Mutating a minibinder against an Acetobacteraceae response regulator

The target is a response regulator from Acetobacteraceae, possibly a single domain of the protein.

Target sequence: MLNGKRILVVEDEFVVSMMLEDVLTDAGAMVLGPAVSVRDALGLLDVAMLDGGVSAAVLDLRLGRENGIVVADALRKCGVPYVFTTGLGEFAELEQHEDAPVLAKPYSLRGLMQTLEKLLLDGNRFVMSPDDARQTKVPETH

Starting minibinder sequence: SSSEEVEELEEGLSEEDREEVKDFVADIKERAAEGMSKSEVKKMLKDAKENPDQVVVKVAEENDPDPEEQEIVRKLLLVLLDEYLEEVEQ

Computed backbone of the complex, before any changes:
Amino acid sequence: MLNGKRILVVEDEFVVSMMLEDVLTDAGAMVLGPAVSVRDALGLLDVAMLDGGVSAAVLDLRLGRENGIVVADALRKCGVPYVFTTGLGEFAELEQHEDAPVLAKPYSLRGLMQTLEKLLLDGNRFVMSPDDARQTKVPETH
Amino acid sequence: SSSEEVEELEEGLSEEDREEVKDFVADIKERAAEGMSKSEVKKMLKDAKENPDQVVVKVAEENDPDPEEQEIVRKLLLVLLDEYLEEVEQ
């Protein structure tokens, strides 16, 4: 479950975002947003990183005409783990984000929850210094 | 009529699934009334009708998935969204 976790949701389809909020809140999370645009998401991320932090994010790859990769760039810089969601027939180059999981819509809610739980375990390592972890992943500490 | 169609679809669902679909549509209406313009509601409903499966998965997984039940949930959801869209268009 997600008790005490702060989950940023970036999704521009109102009904899907409402569903996500419902599911995540029922799992004990605090939902940040939902944000409907890149600008909204970046603003929420900035505020949240100053006030309580962000545990993980659920990020739609397409936000209207915008590319969700811009938000993923910011999340990585903040050390926040994330999962992408994609619509039917969408394929995106994830290049520097190839290590992020991707869930195709319609994704199972169990699959979403399992992905978030895994991110929160691995994200603790990631948040602990992604650059240090990469430099020291053979020999060193978490 | 859509009232008779709704009643027949509901007979094919558990009480829990019926309540979940209806509560979800009611929640949409409540949140829309809080700040969406008529044109925003129409767009939201058209988007939801075009891609209902993510919501159907939510309802189905909360109450033990059944493929036949999932199809009835989809149909009921679409009928209720159509009813709401007609209300908005009037």

All structures and binding effects described here were computed, not measured.

The first variant was Q54L, in the binder's fourth helix. The glutamine lay against target V16, M19, P106 and Y107 and hydrogen-bonded to the Y107 backbone. The modelled interaction got much weaker. Leucine reached only target V15, and contacts shifted elsewhere, with binder D53 meeting target G87, L88 and K105. Leucine has no amide to offer the backbone, so the mutation probably removed a polar anchor.

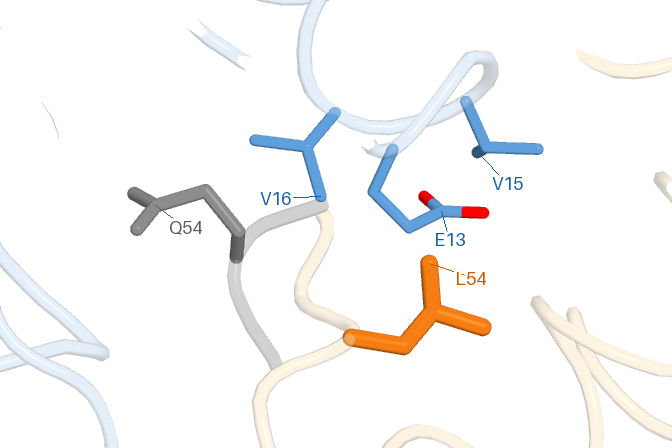
Q54L near target E13, V15 and V16, with the old binder laid onto the new pose; the old side chain is gray, the new one orange and target residues blue. Dashes in these pictures mark polar contacts in a single prediction; the text counts only contacts that most of the models share.

E61Y changed a glutamate further along that helix, which touched target S108 and L109 and hydrogen-bonded to the backbone of L109 and R110. This variant ranked worse than the starting design. Tyrosine leaned on L109 and R110 without those bonds. Backbone NH groups at the start of a helix welcome a negative charge, which the ring probably could not replace.

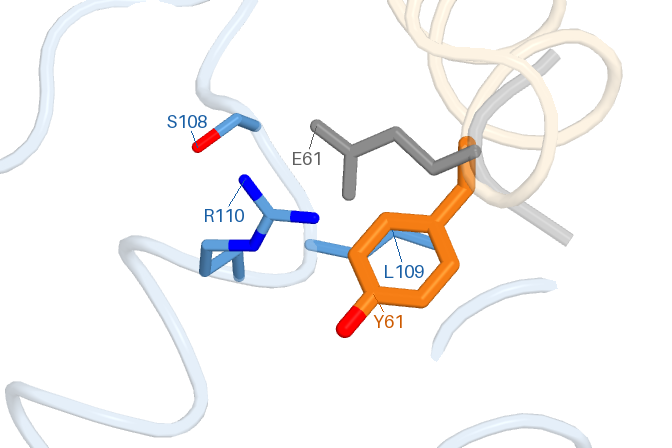
E61Y beside target S108, L109 and R110.

I28W/V55F/K58L came next. Binder I28, in the second helix, contacted target V15 and M18, V55 grazed V15, and K58 lay along target M19, V23 and L109. Computed binding fell sharply, and the binder could not be placed reliably. Two new aromatic rings may have crowded the region around V15, though no single mutation can be blamed.

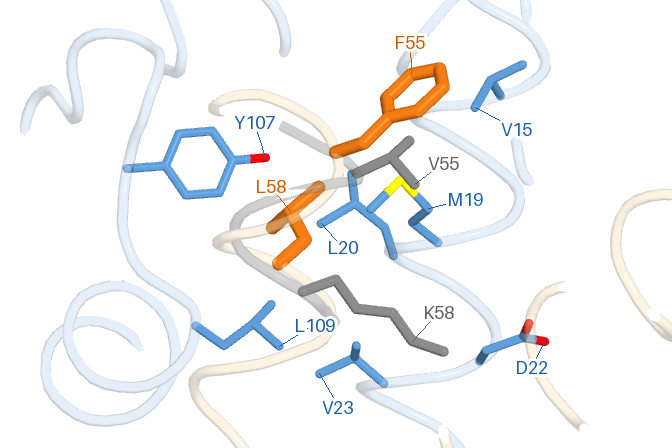
K58L and V55F with target V15, M19, L20, D22, V23, Y107 and L109.

I28L/V55I also altered the binder isoleucine on target V15 and M18 and the valine at the edge of V15. It was predicted to bind more tightly and became the working design. L28 added target F14 to its contacts, while I55 settled against target V15 and M19. Modest aliphatic changes seem to have fitted this hydrophobic helix more closely, although their shares of the gain are unknown.

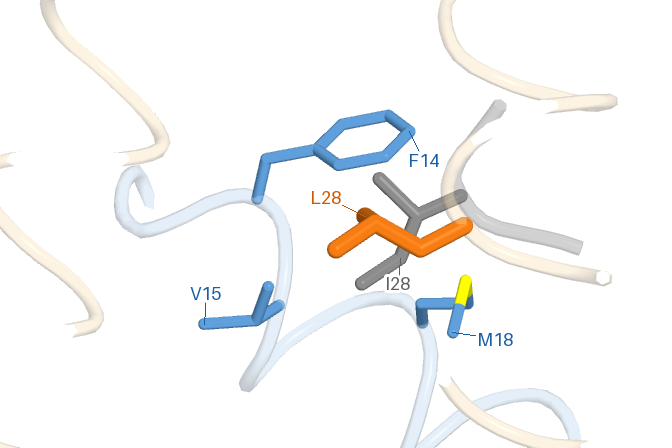
I28L against target F14, V15 and M18.

L28V/Q54V shortened both the leucine spanning target F14, V15 and M18 and the glutamine bonded to target Y107. It badly underperformed the working design in silico. No trustworthy complex emerged. Losing the glutamine's hydrogen bond would fit the Q54L result, but reduced reach at position 28 could also have contributed.

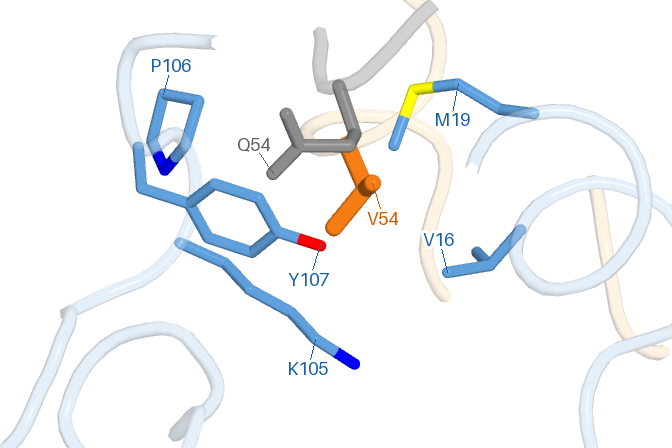
Q54V near target V16, M19, K105, P106 and Y107.

D47E/E61D lengthened one acid and shortened another. Binder D47 only brushed target E13, whereas E61 touched target S108, L109 and R110 and made its backbone hydrogen bonds. The ranking hardly moved, and the working design was kept. E47 found no lasting partner, and D61 merely skimmed L109 and R110. Since the bonds disappeared without an evident penalty, a nearby negative charge may matter more than their exact geometry.

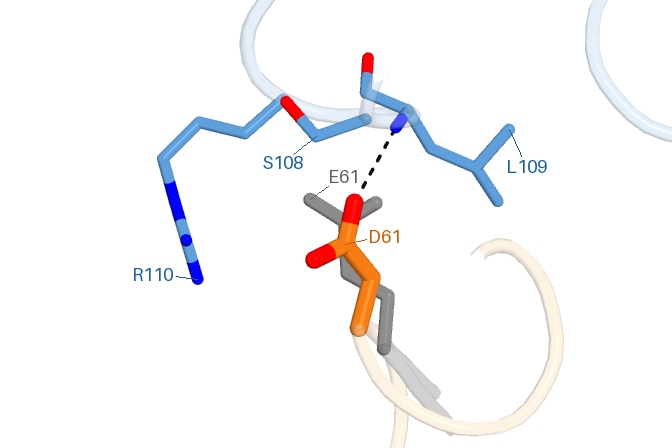
E61D beside target S108, L109 and R110.

E16P/M36L paired a binder glutamate away from the interface with a loop methionine resting on target F14. Computed binding stayed about level, so neither mutation was adopted. P16 remained out of contact and L36 still met F14, which suggests that one hydrophobic side chain stood in for the other in this setting.

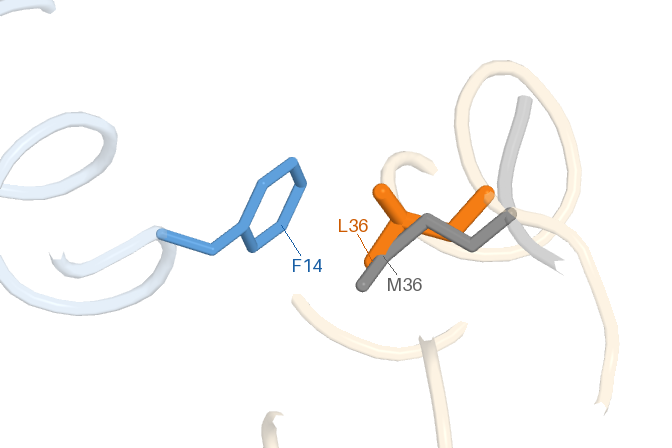
M36L next to target F14.

In M44F/E61M, the third-helix methionine had been touching target F14 and V15, and the glutamate had been holding the target's S108 to R110 segment. The variant was predicted to bind more weakly. F44 kept the same partners, but M61 lost its hold on the target. Removing the acid is the likelier cause, given E61Y, though M44F was not tested alone.

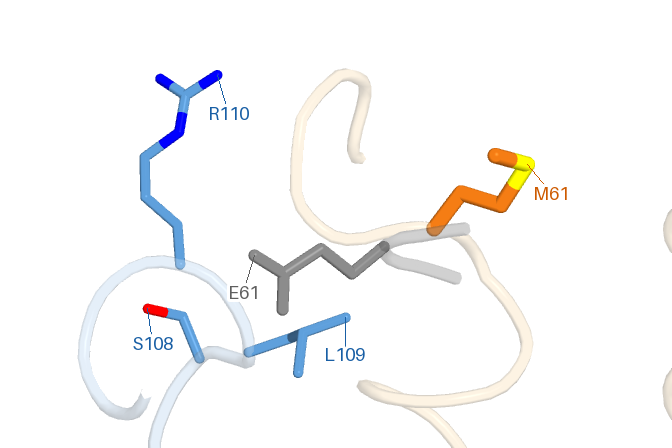
E61M near target S108, L109 and R110.

V73I enlarged a residue in the binder's fifth helix that had no persistent contact with the target. The modelled interaction was essentially unchanged. Isoleucine also stayed clear of the target, and although binder I55 slipped off target M19, that seemed to cost little. The mutation was not kept.

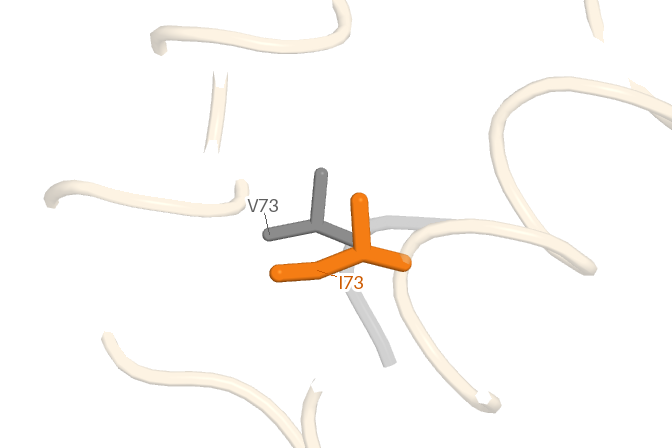
V73I, with no target residue close enough to draw.

K58M replaced the binder lysine lying across target M19 and L109. Computed binding went up, and this became the working design. Methionine kept both partners and also reached target V16, L20 and Y107. A flexible, uncharged chain probably suits this greasy groove better than one ending in a charge that needs water. The gain came even though binder R31 lost its contact with target F14 and its salt bridge to target E21.

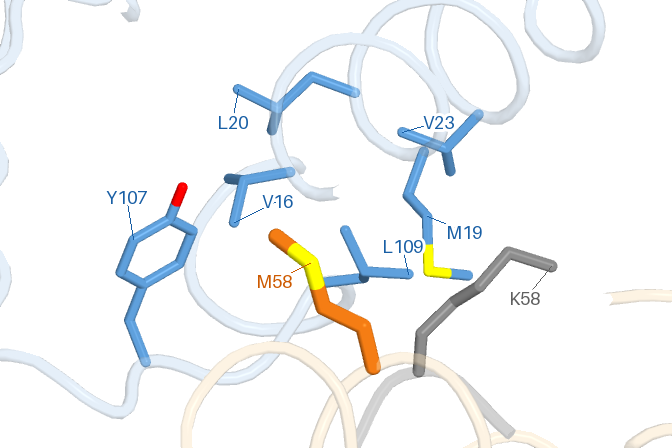
K58M among target V16, M19, L20, V23, Y107 and L109.

D27R reversed the charge of a second-helix aspartate that sat close to the similarly charged target D22. It ranked about the same as the working design and was left behind. Arginine formed a salt bridge with D22 and touched target M18, but binder Q54 lost target V16 and E61 lost target L109. Those changes may have cancelled out, or the salt bridge may simply have been worth little.

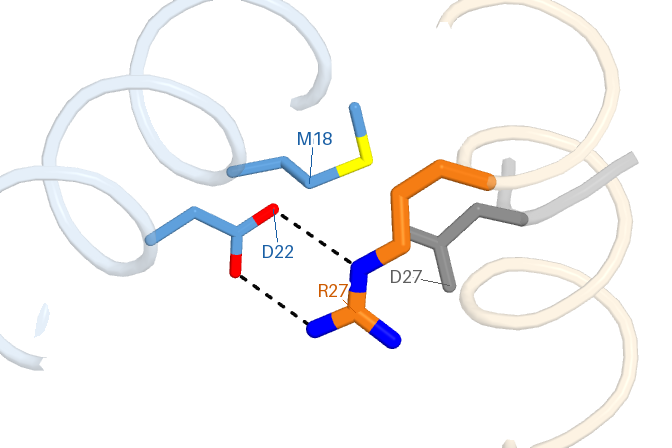
D27R with target M18 and D22.

F24L/D27K/G35L made three changes along the second helix. Binder F24 covered target V15, M18 and M19, D27 faced target D22, and G35 had no stable contact. The variant outperformed the working design in silico and took its place. L24 retained V15 and M19, K27 touched M18 and paired with D22, and L35 reached target F14, as binder R31 again did. Since charge reversal alone had done little with arginine, better hydrophobic fit may have mattered, but none of the three was isolated.

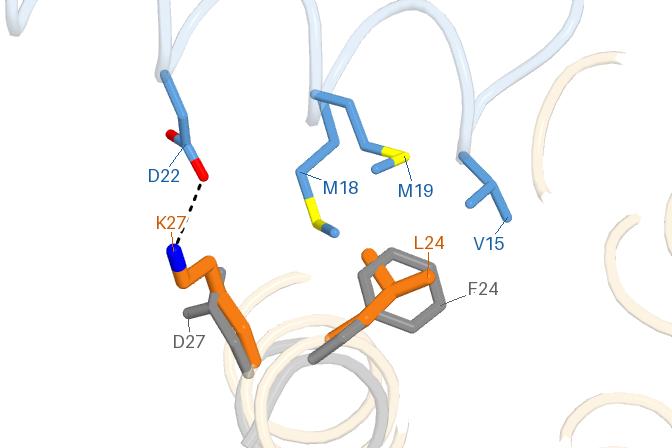
F24L and D27K with target V15, M18, M19 and D22.

V57L/M58F/E62S altered a valine on target P106, the methionine among target V16, M19, L20 and L109, and a loop glutamate just within reach of target R110. The predicted binding was far weaker. L57 spread onto target Y107 and S108, F58 gained Y107 but lost V16, and S62 had no partner. Binder E61 also came off R110. Extra bulk may have disturbed the fit in the groove, though the lost acid could share responsibility.

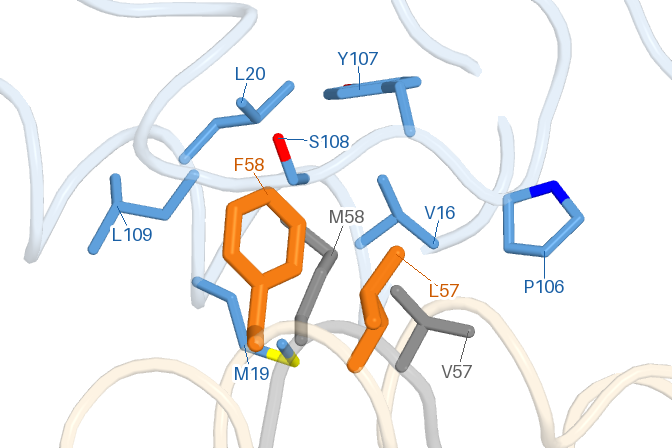
M58F and V57L with target V16, M19, L20, P106, Y107, S108 and L109.

V25M/L28V/M36L changed a binder valine outside the interface, the leucine on target F14, V15 and M18, and the methionine on F14. It ranked far worse. The binder shifted, with V28 retaining only V15 and binder R31 and L35 both leaving F14. L36 still touched F14, and M25 stayed off the target. Poorer coverage of the ring is a plausible cause, but this variant could not show which mutation was responsible.

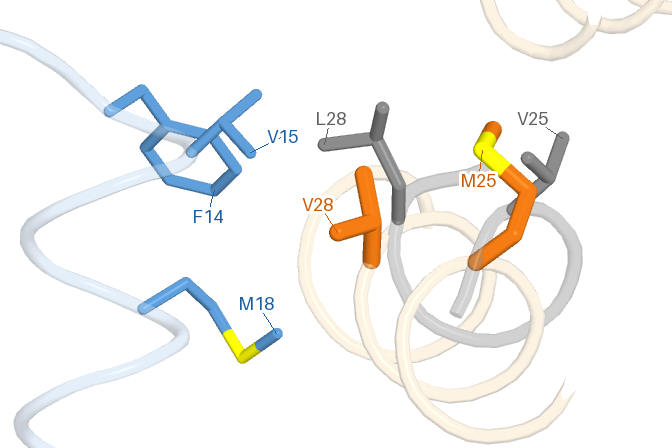
L28V and V25M with target F14, V15 and M18.

M36L was then tried alone, again replacing the loop methionine on target F14. Computed binding dropped steeply. Leucine still touched F14, and binder R31 gained a salt bridge to target E21, so the contacts do not explain the loss. The same mutation had been tolerated alongside E16P, before position 35 became leucine, so its effect may depend on its surroundings. It could also account for the preceding variant's decline without any help from L28V.

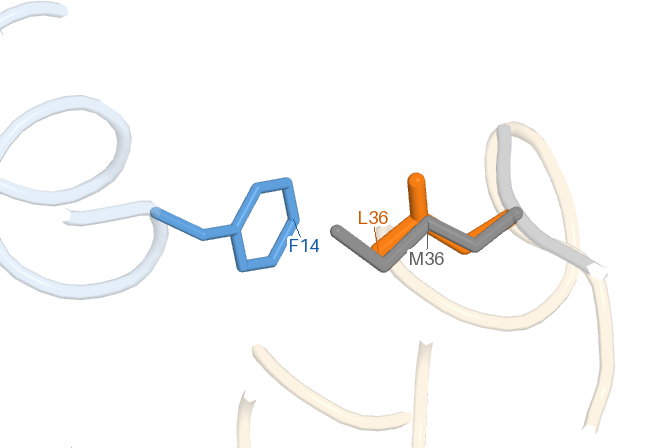
M36L on its own, beside target F14.

K27R exchanged the binder lysine that touched target M18 and paired with target D22. The modelled interaction got neither appreciably stronger nor weaker. Arginine preserved the salt bridge and gave up M18, suggesting that either positive residue serves here. The working design kept its lysine.

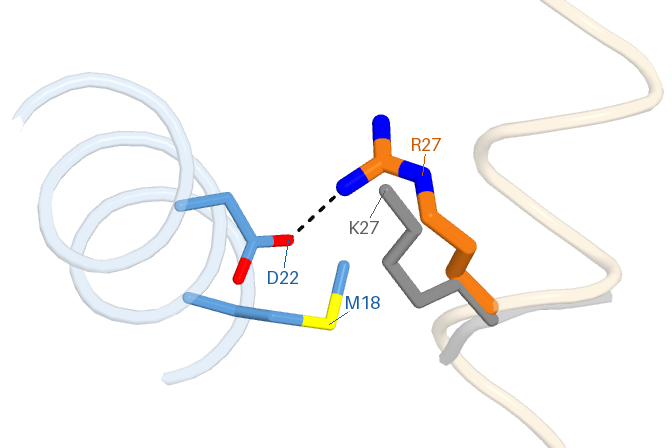
K27R near target M18 and D22.

L24Q/E61L/E62K replaced the leucine on target V15 and M19, the glutamate bonded to the target's L109 and R110 backbone, and its neighbour at the fringe of R110. The variant underperformed by a wide margin in silico, and its position on the target was uncertain. It put a polar group on a hydrophobic patch, removed both acids and brought a positive charge toward R110. Any of these could have hurt.

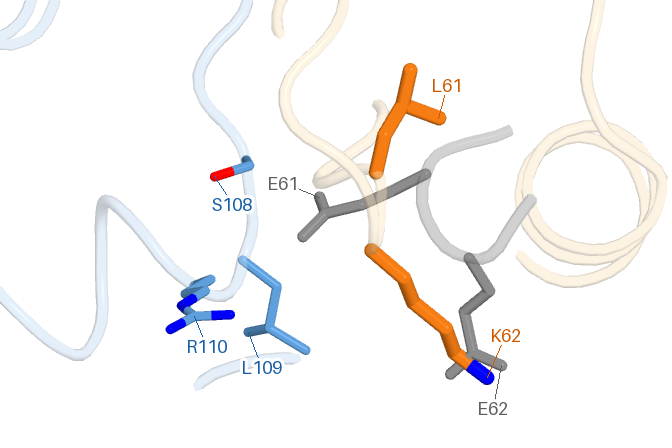
E61L and E62K with target S108, L109 and R110.

V41M changed a third-helix residue that made no regular contact with the target. Computed binding held roughly steady, and the mutation was not carried forward. Methionine made no contact either, so it probably left the interface much as it was.

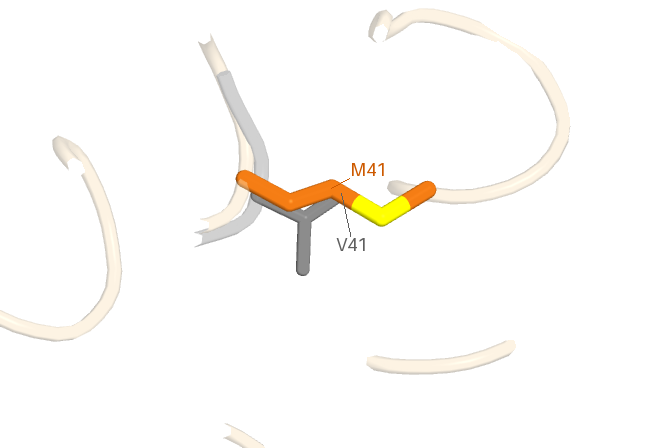
V41M, with no target residue near enough to show.

L28M/A48H/M58N altered the leucine on target F14, V15 and M18, an alanine skimming target E13 and V15, and the methionine in the groove between target M19 and L109. It was predicted to bind much more weakly, and no dependable arrangement of the complex was found. A short, polar asparagine would seem ill suited to that groove, and histidine may have crowded V15, but the effects cannot be separated.

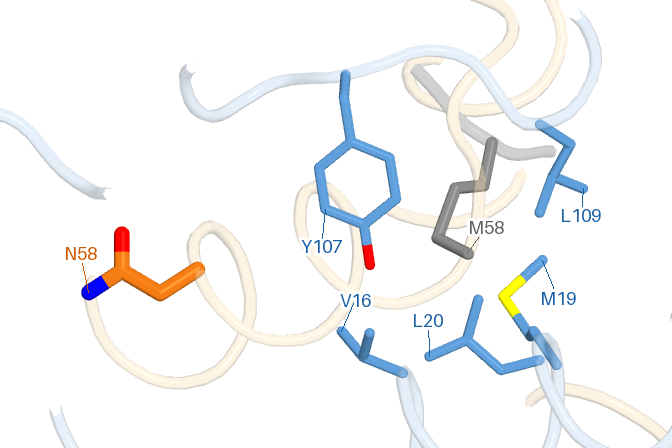
M58N near target V16, M19, L20, Y107 and L109, with the variant laid onto the earlier design's pose.

The best design overall was the one reached with F24L/D27K/G35L, which also carried I28L/V55I and K58M. It ranked far better than the starting design, and its interface was predicted with confidence.

Final minibinder sequence: SSSEEVEELEEGLSEEDREEVKDLVAKLKERAAELMSKSEVKKMLKDAKENPDQIVVMVAEENDPDPEEQEIVRKLLLVLLDEYLEEVEQ

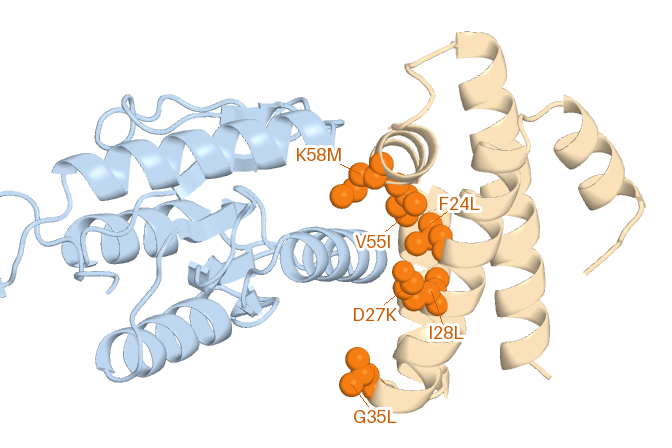
The whole final complex, with the target pale blue, the binder pale orange and side chains that differ from the start as orange spheres.

Against this target, the predictions favor covering the hydrophobic helix face formed by F14, V15, M18 and M19 with medium-sized aliphatic side chains. Binder L24, L28 and I55 surrounded V15, while L28, R31, L35, M36 and M44 gathered around F14. The clearest single gain came from methionine at binder position 58, which reached into the groove lined by target V16, M19, L20 and L109.

Along the target's P106 to R110 stretch, the predictions favor glutamine at binder position 54 to bond with the Y107 backbone, and an acid at 61 near L109 and R110, with V57 resting on P106. Binder K27 and R31 paired with target D22, although a positive residue at 27 brought no clear benefit by itself.

The predictions argue against hydrophobic replacements at binder positions 54 and 61, and against leucine at 36 in the final setting. More tentatively, because these changes came in combinations, they disfavor large aromatics at 28, 55 and 58, valine at 28, and polar residues at 24 and 58. Single mutations away from the interface, at 41 and 73, offered no computed advantage.